Biochemist: The target is a DnaA N-terminal domain-containing protein from Actinomycetota, possibly just one domain of it: MELQEIRNRWNEVLDAVLEVDRVSWLSFFDARLAEFDGTVLTLDFSDARKLSSSHEFSQVRINQHQILTQAIYKVFNIEVRIAEQ

The starting antibody Fv, with its heavy chain (HC) and light chain (LC) each numbered sequentially, is: VH: EVQLVESGGGVVQPGRSLRLSCAASGFTFSSYWMHWVRQAPGKGLEWVAVIASKSNNGYYADSVKGRFTISRDNSKSTLYLQMNNLRAEDTAVYYCARFRLRYNDDTNRASLYAEYWGQGTLVTVSS VL: QSVLTQPPSVSAAPGQKVTISCSGSSSNVGGHAVSWYQQLPGTAPKLLIYDNNKRPSGIPDRFSGSKSGTSATLGITGLQTGDEADYYCGTTDLSAAFFVFGGGTKLTVL

Predicted structure:
């Protein structure tokens, strides 16, 4: 599975997120899909919200990542972890 | 050929209800997000509501939230708008629209735009 | 008031050029792709430009779009009387609404 395949069907992933949680959908609508190594999908956001190398996610953000991971699994039948840069 | 045909408009009194329908053809309805957009007489376009392709969850403009419900029946390729507690300011032509959501490789992010529109159905709310 | 600001009207003679502006903010035009819609008198809107500067099939290249900062521009060259219509910009604005339109610009071809 390559990054471009995820990009090509990102609308289906976002659709699956919207079915669960609008706030998560709003959060990931603006994501740039930066990298995928087969296990970790790395997101990048354009705003001043940038994470350092010692990133700690709030419980809310952890829950949003779980929603996104489940949406990706629903569309592609693959298990991924989410990173932000 | 993509076609979107709205129906169910008419004249109703304030406080009453009306249900709009949009019959879709020429595409796989169950694969697309569907929206309602309205236009008051002599005024501009106002986005009203969206429903995802396989969702029972709708999202709404603040002006209609709590009063309008968007829904769909994918087996009938039909989009609906239930409008309750209608007000004079809801008077408008209501358009069914198929928006496109895609990841744009040039901008490196998702984009959204209204790709196809129906001809509209007029709702007049007056006493 | 519309979240996206357009001039109420513009006019020019056949064969000439006009531009129509769409001013927004960092939360809409600045952060998201802009689309443009043509509404001929008595008809439904039609997609004219998407992703800032791209044309759907069937839209002639005398219609163009651009974006800089928080402002987008629709350009129309070689004006024809059939271009007389209302023109709307639209974009995502997740802080105000799911999607927003400009107030519209009436183009008169004299």

Structural biologist: All the structures and outcomes here are computed predictions, untested by experiment.

Biochemist: Do isoleucine in place of HC Asn108 and glycine in place of HC Arg109 weaken or strengthen the association?

Structural biologist: They are predicted to weaken it greatly. Both original CDR-H3 residues lie against target Arg32, and the mutant has no reliable docking position. Glycine may loosen the loop, or isoleucine may suit that charged neighbour poorly. We keep the starting design as the parent sequence.

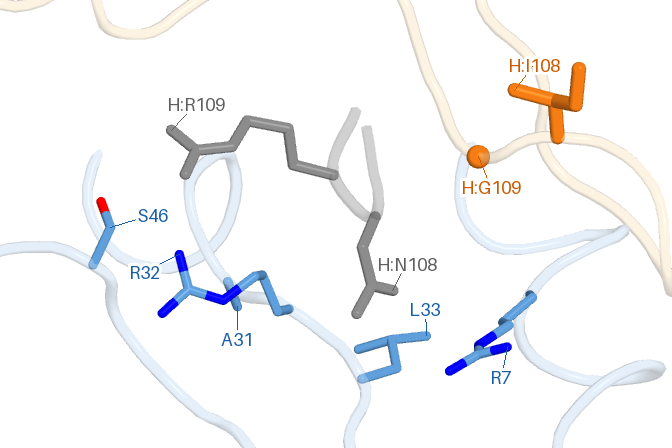
HC Asn108 to isoleucine and Arg109 to glycine, overlaid on the parent's pose near target Arg7 and Arg32, with old side chains gray, new ones orange and target residues blue. Throughout, dashed lines are the polar contacts of just the one model drawn; the description keeps to bonds found in a majority of the models.

Biochemist: What is the expected outcome of isoleucine in place of HC Leu101, tryptophan in place of HC Tyr103 and isoleucine in place of LC Thr92?

Structural biologist: Probably diminished binding. Position 101 keeps target Asn11 and Phe29 but loses Leu14. Tryptophan gains target Arg32 but gives up tyrosine's contact with Trp10 and its hydrogen bond to the Leu33 backbone. LC Ile92 still meets target Phe29, while HC Asp105 loses its bond to target Gln4. Any of these losses could contribute.

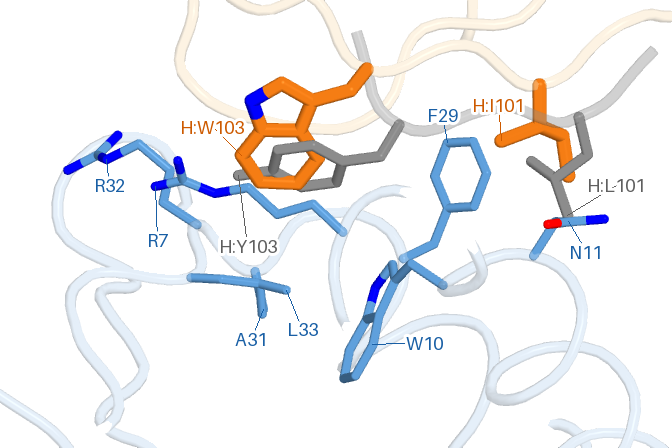
HC Tyr103 to tryptophan and Leu101 to isoleucine, with target Trp10, Asn11, Phe29 and Leu33.

Biochemist: Does asparagine in place of HC Ser55 undermine what the parent sequence does well?

Structural biologist: No, it keeps pace in the predictions. This CDR-H2 serine rests against target Glu19. Asparagine only grazes it, but HC Lys54 picks up the contact, perhaps compensating. Serine stays.

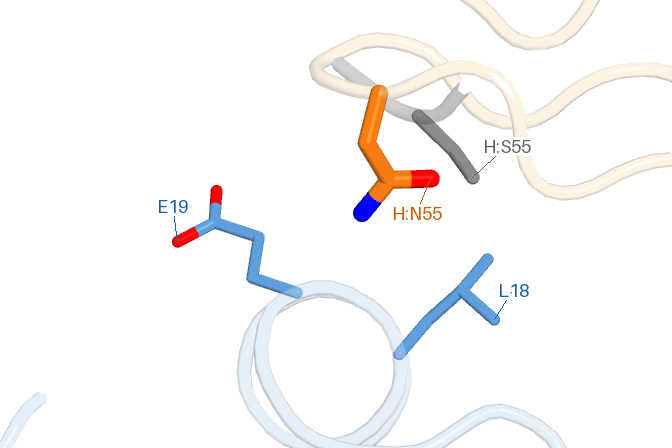
HC Ser55 to asparagine near target Leu18 and Glu19, with the old binder overlaid on the new pose.

Biochemist: What would you expect proline in place of HC Asn57 and aspartate in place of HC Asn108 to do to binding?

Structural biologist: Probably strengthen it. Proline settles against target Glu19, which asparagine hardly reached. Aspartate keeps the contact with target Arg32 and adds a salt bridge to Arg7, a plausible gain from placing an acid between arginines. HC Arg109 also bonds to the target Asp30 backbone, and HC Leu112 replaces LC Leu94 against target Phe29. Neither mutation can take sole credit, and both enter the parent sequence.

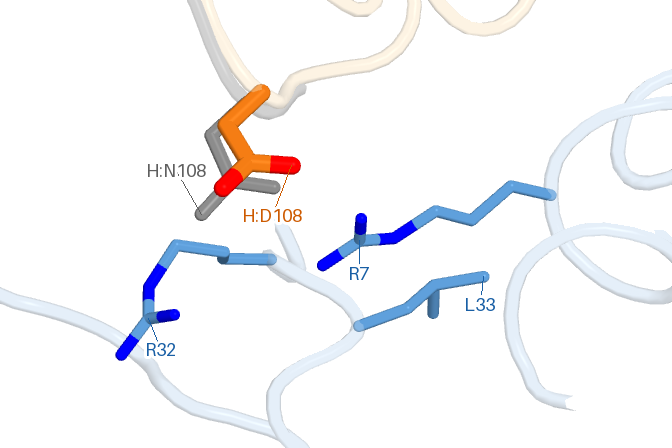
HC Asn108 to aspartate, with target Arg7, Arg32 and Leu33.

Biochemist: What's the verdict on leucine in place of LC His32?

Structural biologist: Favourable: predicted binding improves. This CDR-L1 histidine touches target Phe29 and hydrogen-bonds to Asp30. Leucine gives up the bond but lies against both residues, and LC Leu94 returns to Phe29, although LC Phe98 leaves target Arg22. A nonpolar side chain may suit the edge of Phe29 better than histidine does. Leucine is carried forward.

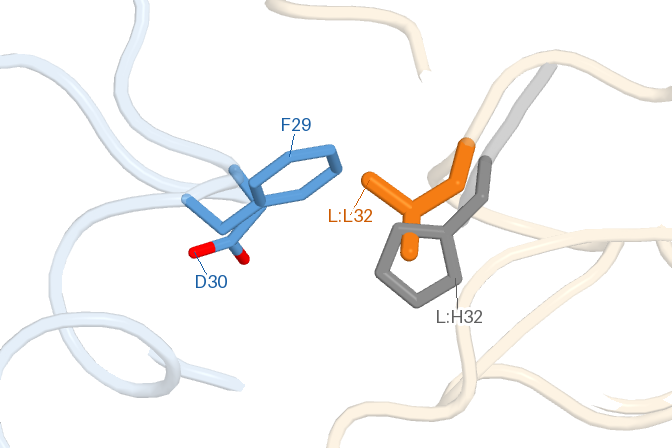
LC His32 to leucine, with target Phe29 and Asp30.

Biochemist: Do tyrosine in place of HC Leu101, phenylalanine in place of HC Leu112 and serine in place of LC Thr92 strengthen or weaken the association?

Structural biologist: They weaken it sharply in the model, leaving no dependable pose. All three original residues meet target Phe29, so the added rings may crowd a snug patch.

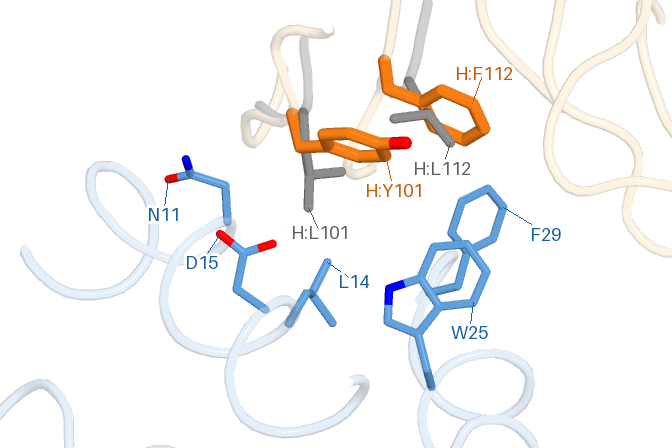
HC Leu101 to tyrosine and Leu112 to phenylalanine, with target Leu14, Trp25 and Phe29.

Biochemist: What outcome is expected from phenylalanine in place of HC Tyr103, glutamate in place of HC Asp105 and asparagine in place of LC Asp93?

Structural biologist: Probably much diminished binding. In the parent, Tyr103 bonds to the target Leu33 backbone, Asp105 bonds to target Gln4, and LC Asp93 just brushes target Leu26. Losing tyrosine's hydroxyl is one suspect, but the mutant's placement is too uncertain to tell.

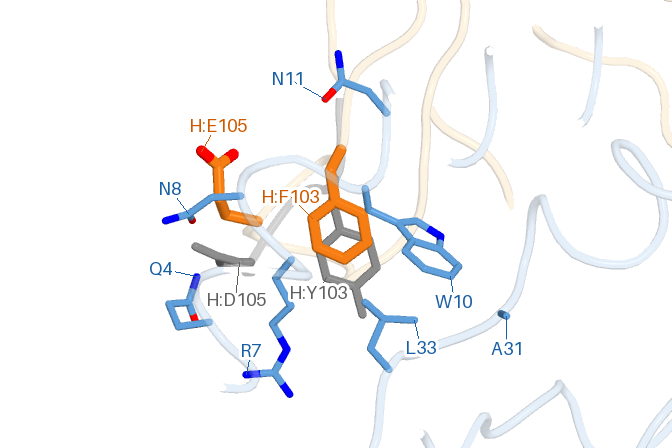
HC Tyr103 to phenylalanine and Asp105 to glutamate, with target Gln4, Arg7, Trp10 and Leu33.

Biochemist: Do arginine in place of HC Ser111, isoleucine in place of LC Thr92 and phenylalanine in place of LC Leu94 undermine the parent sequence?

Structural biologist: Yes, predicted binding suffers badly. The original residues all border target Phe29, the serine only lightly, and every replacement is larger. Crowding is plausible, though there is no trustworthy pose to show it.

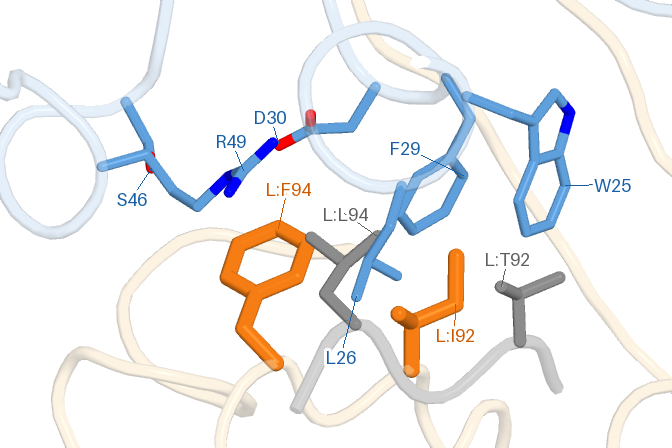
LC Leu94 to phenylalanine and Thr92 to isoleucine, with target Trp25, Phe29 and Asp30.

Biochemist: What should valine in place of HC Trp33, valine in place of LC Thr92 and serine in place of LC Ala97 do to binding?

Structural biologist: Probably strengthen it. In CDR-H1, valine keeps tryptophan's contacts with target Asp15 and Leu18 but drops Glu19. HC Ala52 now reaches target Leu18 and Glu19, and the HC Ser53 backbone bonds to target Asp15, so removing bulk may let CDR-H2 sit closer.

LC Val92 covers target Trp25 and Phe29 as threonine did, with a methyl replacing the hydroxyl beside those rings. Position 97 remains marginal, and LC Leu94 leaves target Phe29. The mutations' effects can't be separated, and all three join the parent sequence.

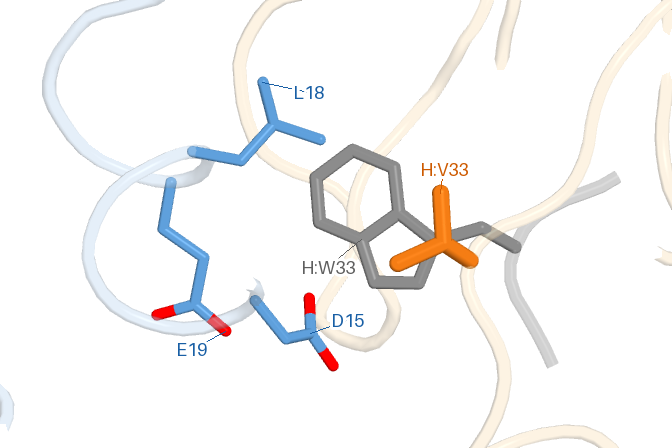
HC Trp33 to valine, with target Asp15, Leu18 and Glu19.

Biochemist: Your verdict on glutamate in place of both HC Tyr103 and HC Asp108, with asparagine in place of LC Leu32?

Structural biologist: Unfavourable, with far weaker predicted binding. Glu103 makes no stable contact where tyrosine met target Arg7, Trp10 and Leu33. Glu108 keeps the charge but loses aspartate's salt bridges, which in this parent reach both target Arg7 and Arg32. LC Asn32 leaves target Phe29 and Asp30 to bond with Lys50. New contacts, including a salt bridge from HC Arg109 to target Asp30, apparently fail to compensate.

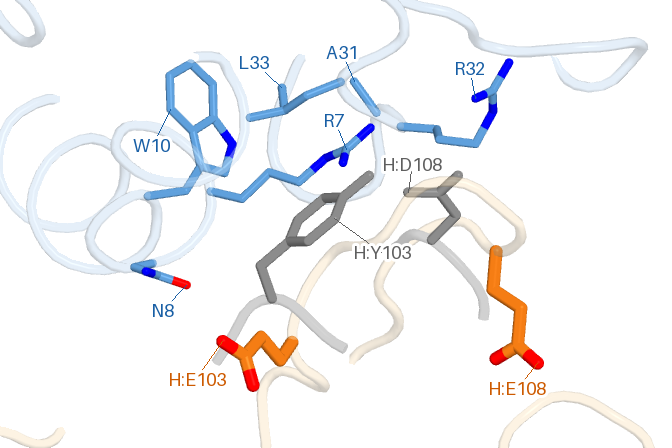
HC Tyr103 and Asp108 to glutamate, with target Arg7, Trp10, Arg32 and Leu33.

Biochemist: Is the association weaker or stronger with tyrosine in place of HC Leu101, arginine in place of HC Tyr103 and leucine in place of LC Phe98?

Structural biologist: Much weaker, as modelled. Position 101 loses target Trp25, and LC position 98 loses target Leu18. Arg103 abandons target Trp10 and Leu33 and only skims Arg7, whose like charge may repel it. HC Asp105 also loses its bond to target Gln4.

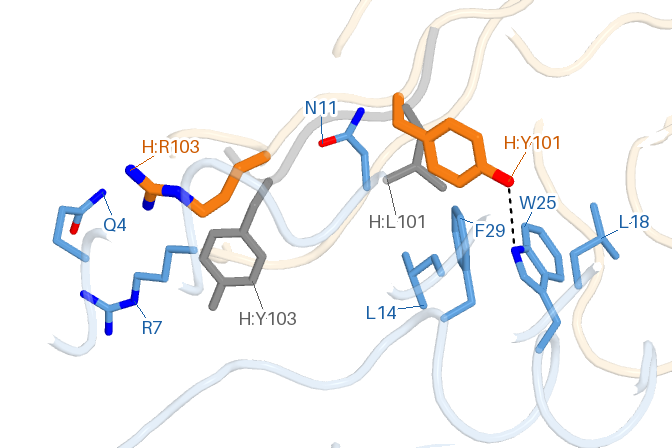
HC Leu101 to tyrosine and Tyr103 to arginine, with target Arg7, Leu14, Trp25 and Phe29.

Biochemist: What is the expected outcome of asparagine in place of HC Ser53?

Structural biologist: Probably unchanged binding. Serine bonds to target Asp15 through side chain and backbone, whereas asparagine merely brushes Asp15 and Glu19. The contacts don't explain why that costs so little. Serine stays.

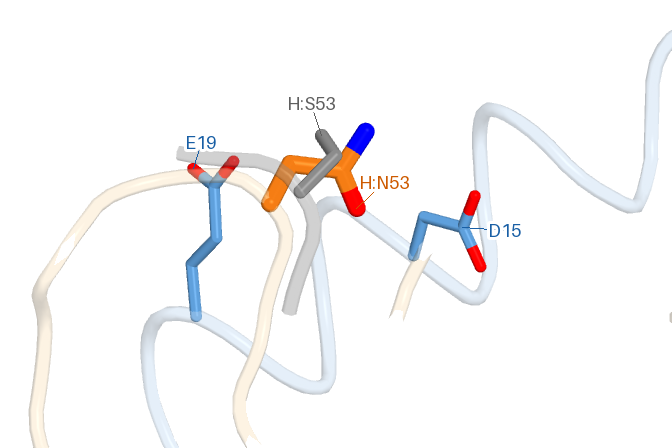
HC Ser53 to asparagine, with target Asp15 and Glu19.

Biochemist: Do lysine in place of HC Arg109, glycine in place of LC Leu32 and leucine in place of LC Phe98 undermine the parent sequence?

Structural biologist: No, the mutant is predicted to keep pace. Lysine retains the bond to the target Asp30 backbone, adds a salt bridge to Asp30 and avoids arginine's close approach to positively charged target Arg32. That may offset the LC losses: glycine leaves target Phe29 and Asp30, and Leu98 keeps target Trp25 but not Leu18 or Arg22. The parent stands.

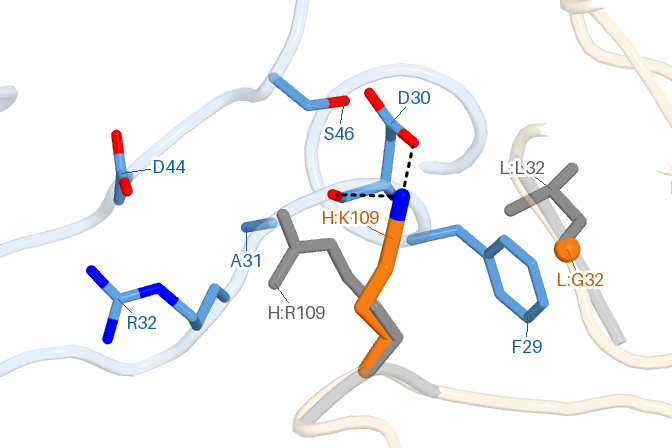
HC Arg109 to lysine and LC Leu32 to glycine, with target Phe29, Asp30 and Arg32.

Biochemist: What would you expect from serine in place of HC Lys54 and aspartate in place of LC Ser97?

Structural biologist: Probably no change in binding. Serine largely gives up lysine's contact with target Glu19, while position 97 goes from grazing target Arg22 to a backbone hydrogen bond with it. HC Ser53 switches its bonding from target Asp15 to Glu19. It looks like an even exchange, and neither mutation is kept.

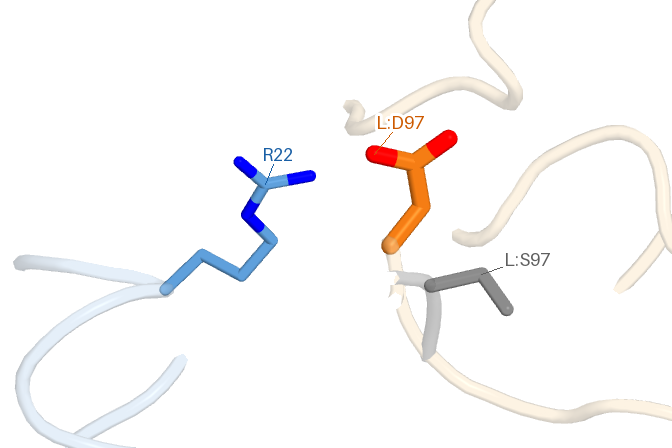
LC Ser97 to aspartate, with target Arg22.

Biochemist: And the verdict on lysine in place of HC Arg109 by itself?

Structural biologist: Neutral, with predicted binding unchanged. This time lysine only skims target Asp30 and Ala31, so its earlier salt bridge isn't dependable. Losing arginine's backbone bond may be balanced by less repulsion from target Arg32. Arginine stays.

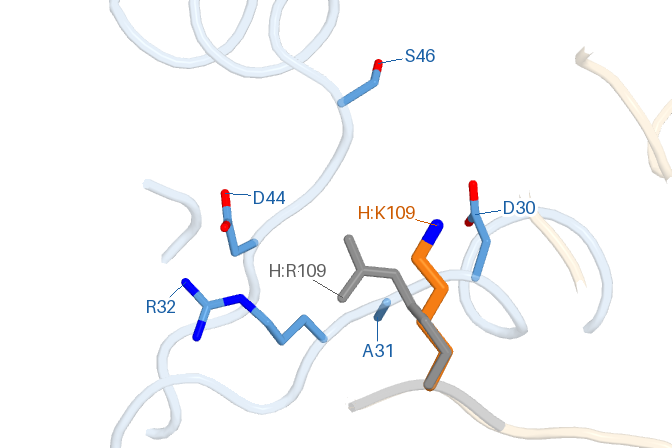
HC Arg109 to lysine, with target Asp30, Ala31 and Arg32.

Biochemist: Does asparagine in place of HC Asp105 weaken or strengthen the association?

Structural biologist: Neither, according to the prediction. The similarly shaped amide still hydrogen-bonds to target Gln4, suggesting the charge is dispensable here. We retain aspartate.

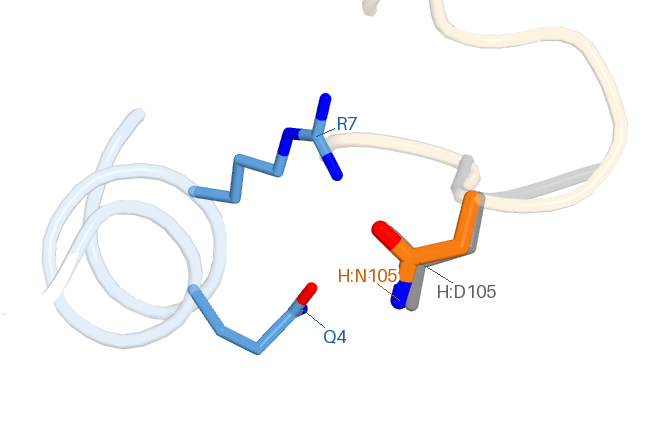
HC Asp105 to asparagine, with target Gln4 and Arg7.

Biochemist: What is the expected outcome of tyrosine in place of HC Leu101 alone?

Structural biologist: Probably greatly diminished binding. Leucine touches target Asn11, Leu14, Trp25 and Phe29, and tyrosine loses Phe29. In the earlier mutant with HC Arg103 it lost Trp25 instead, so its long, rigid side chain seems unable to fit against both rings. This mutation could by itself account for the poor predictions of both earlier mutants containing it.

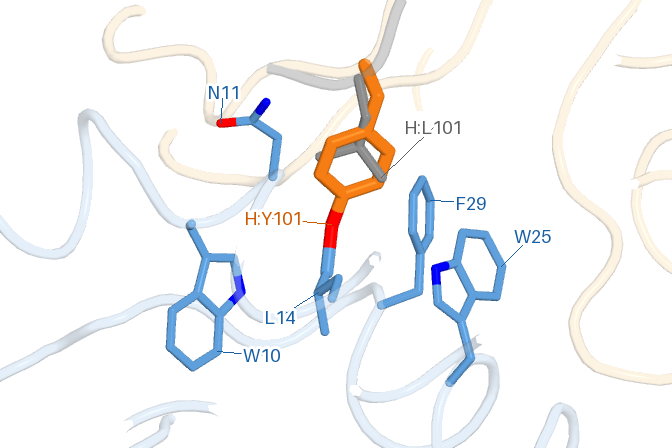
HC Leu101 to tyrosine, with target Asn11, Leu14, Trp25 and Phe29.

Biochemist: Do tyrosine in place of HC Ala52 and glutamate in place of HC Asn56 undermine the parent sequence?

Structural biologist: Yes, severely in the prediction, with no convincing pose. Alanine sits against target Leu18 and Glu19, where tyrosine may lack room. Asparagine also touches Glu19, which could repel a glutamate. Either might be responsible.

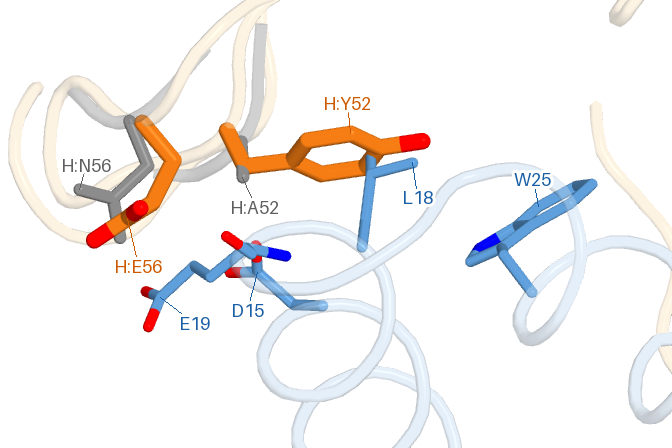
HC Ala52 to tyrosine and Asn56 to glutamate, overlaid on the parent's pose near target Leu18 and Glu19.

Biochemist: Which design is best overall?

Structural biologist: The parent sequence carrying HC Val33, Pro57 and Asp108 with LC Leu32, Val92 and Ser97. Its interface is modelled with confidence, and its predicted binding is far better than the starting design's: VH: EVQLVESGGGVVQPGRSLRLSCAASGFTFSSYVMHWVRQAPGKGLEWVAVIASKSNPGYYADSVKGRFTISRDNSKSTLYLQMNNLRAEDTAVYYCARFRLRYNDDTDRASLYAEYWGQGTLVTVSS VL: QSVLTQPPSVSAAPGQKVTISCSGSSSNVGGLAVSWYQQLPGTAPKLLIYDNNKRPSGIPDRFSGSKSGTSATLGITGLQTGDEADYYCGTVDLSASFFVFGGGTKLTVL

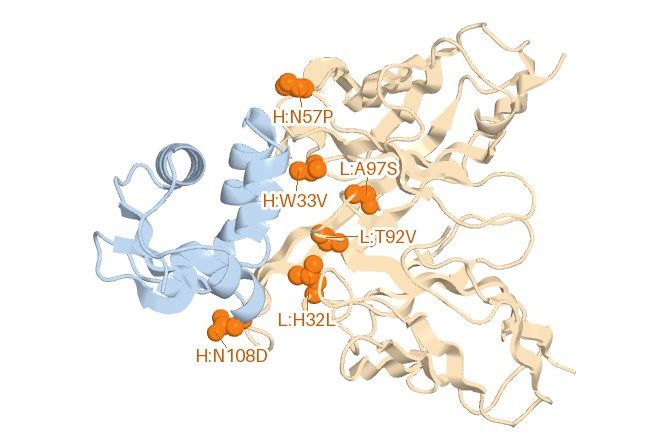
The whole final complex, with the target pale blue, the binder pale orange and side chains that differ from the start as orange spheres.

Biochemist: So what does this target want from a binder?

Structural biologist: The predictions favour moderately sized nonpolar side chains around target Trp25 and Phe29, supplied by HC Leu101 and Leu112 and LC Val92, with LC Leu32 at the edge. Leucine at HC 101 has the clearest support. They also favour tyrosine at HC 103, lying against target Arg7 and Trp10 and bonding to the Leu33 backbone, and aspartate at HC 108, pairing with target Arg7 and Arg32. The evidence for those two comes from combined mutations.

Along the target helix bearing Asp15, Leu18 and Glu19, small residues at HC 33 and 52 appear to suit. HC 53, 55, 105 and 109 tolerate the similar polar replacements tried, without gain.

The predictions argue against tyrosine at HC 101 and, less directly, against extra bulk around target Phe29, replacing HC Tyr103, lengthening HC Asp108, or putting a large ring or an acid at HC 52 and 56 respectively, beside target Glu19.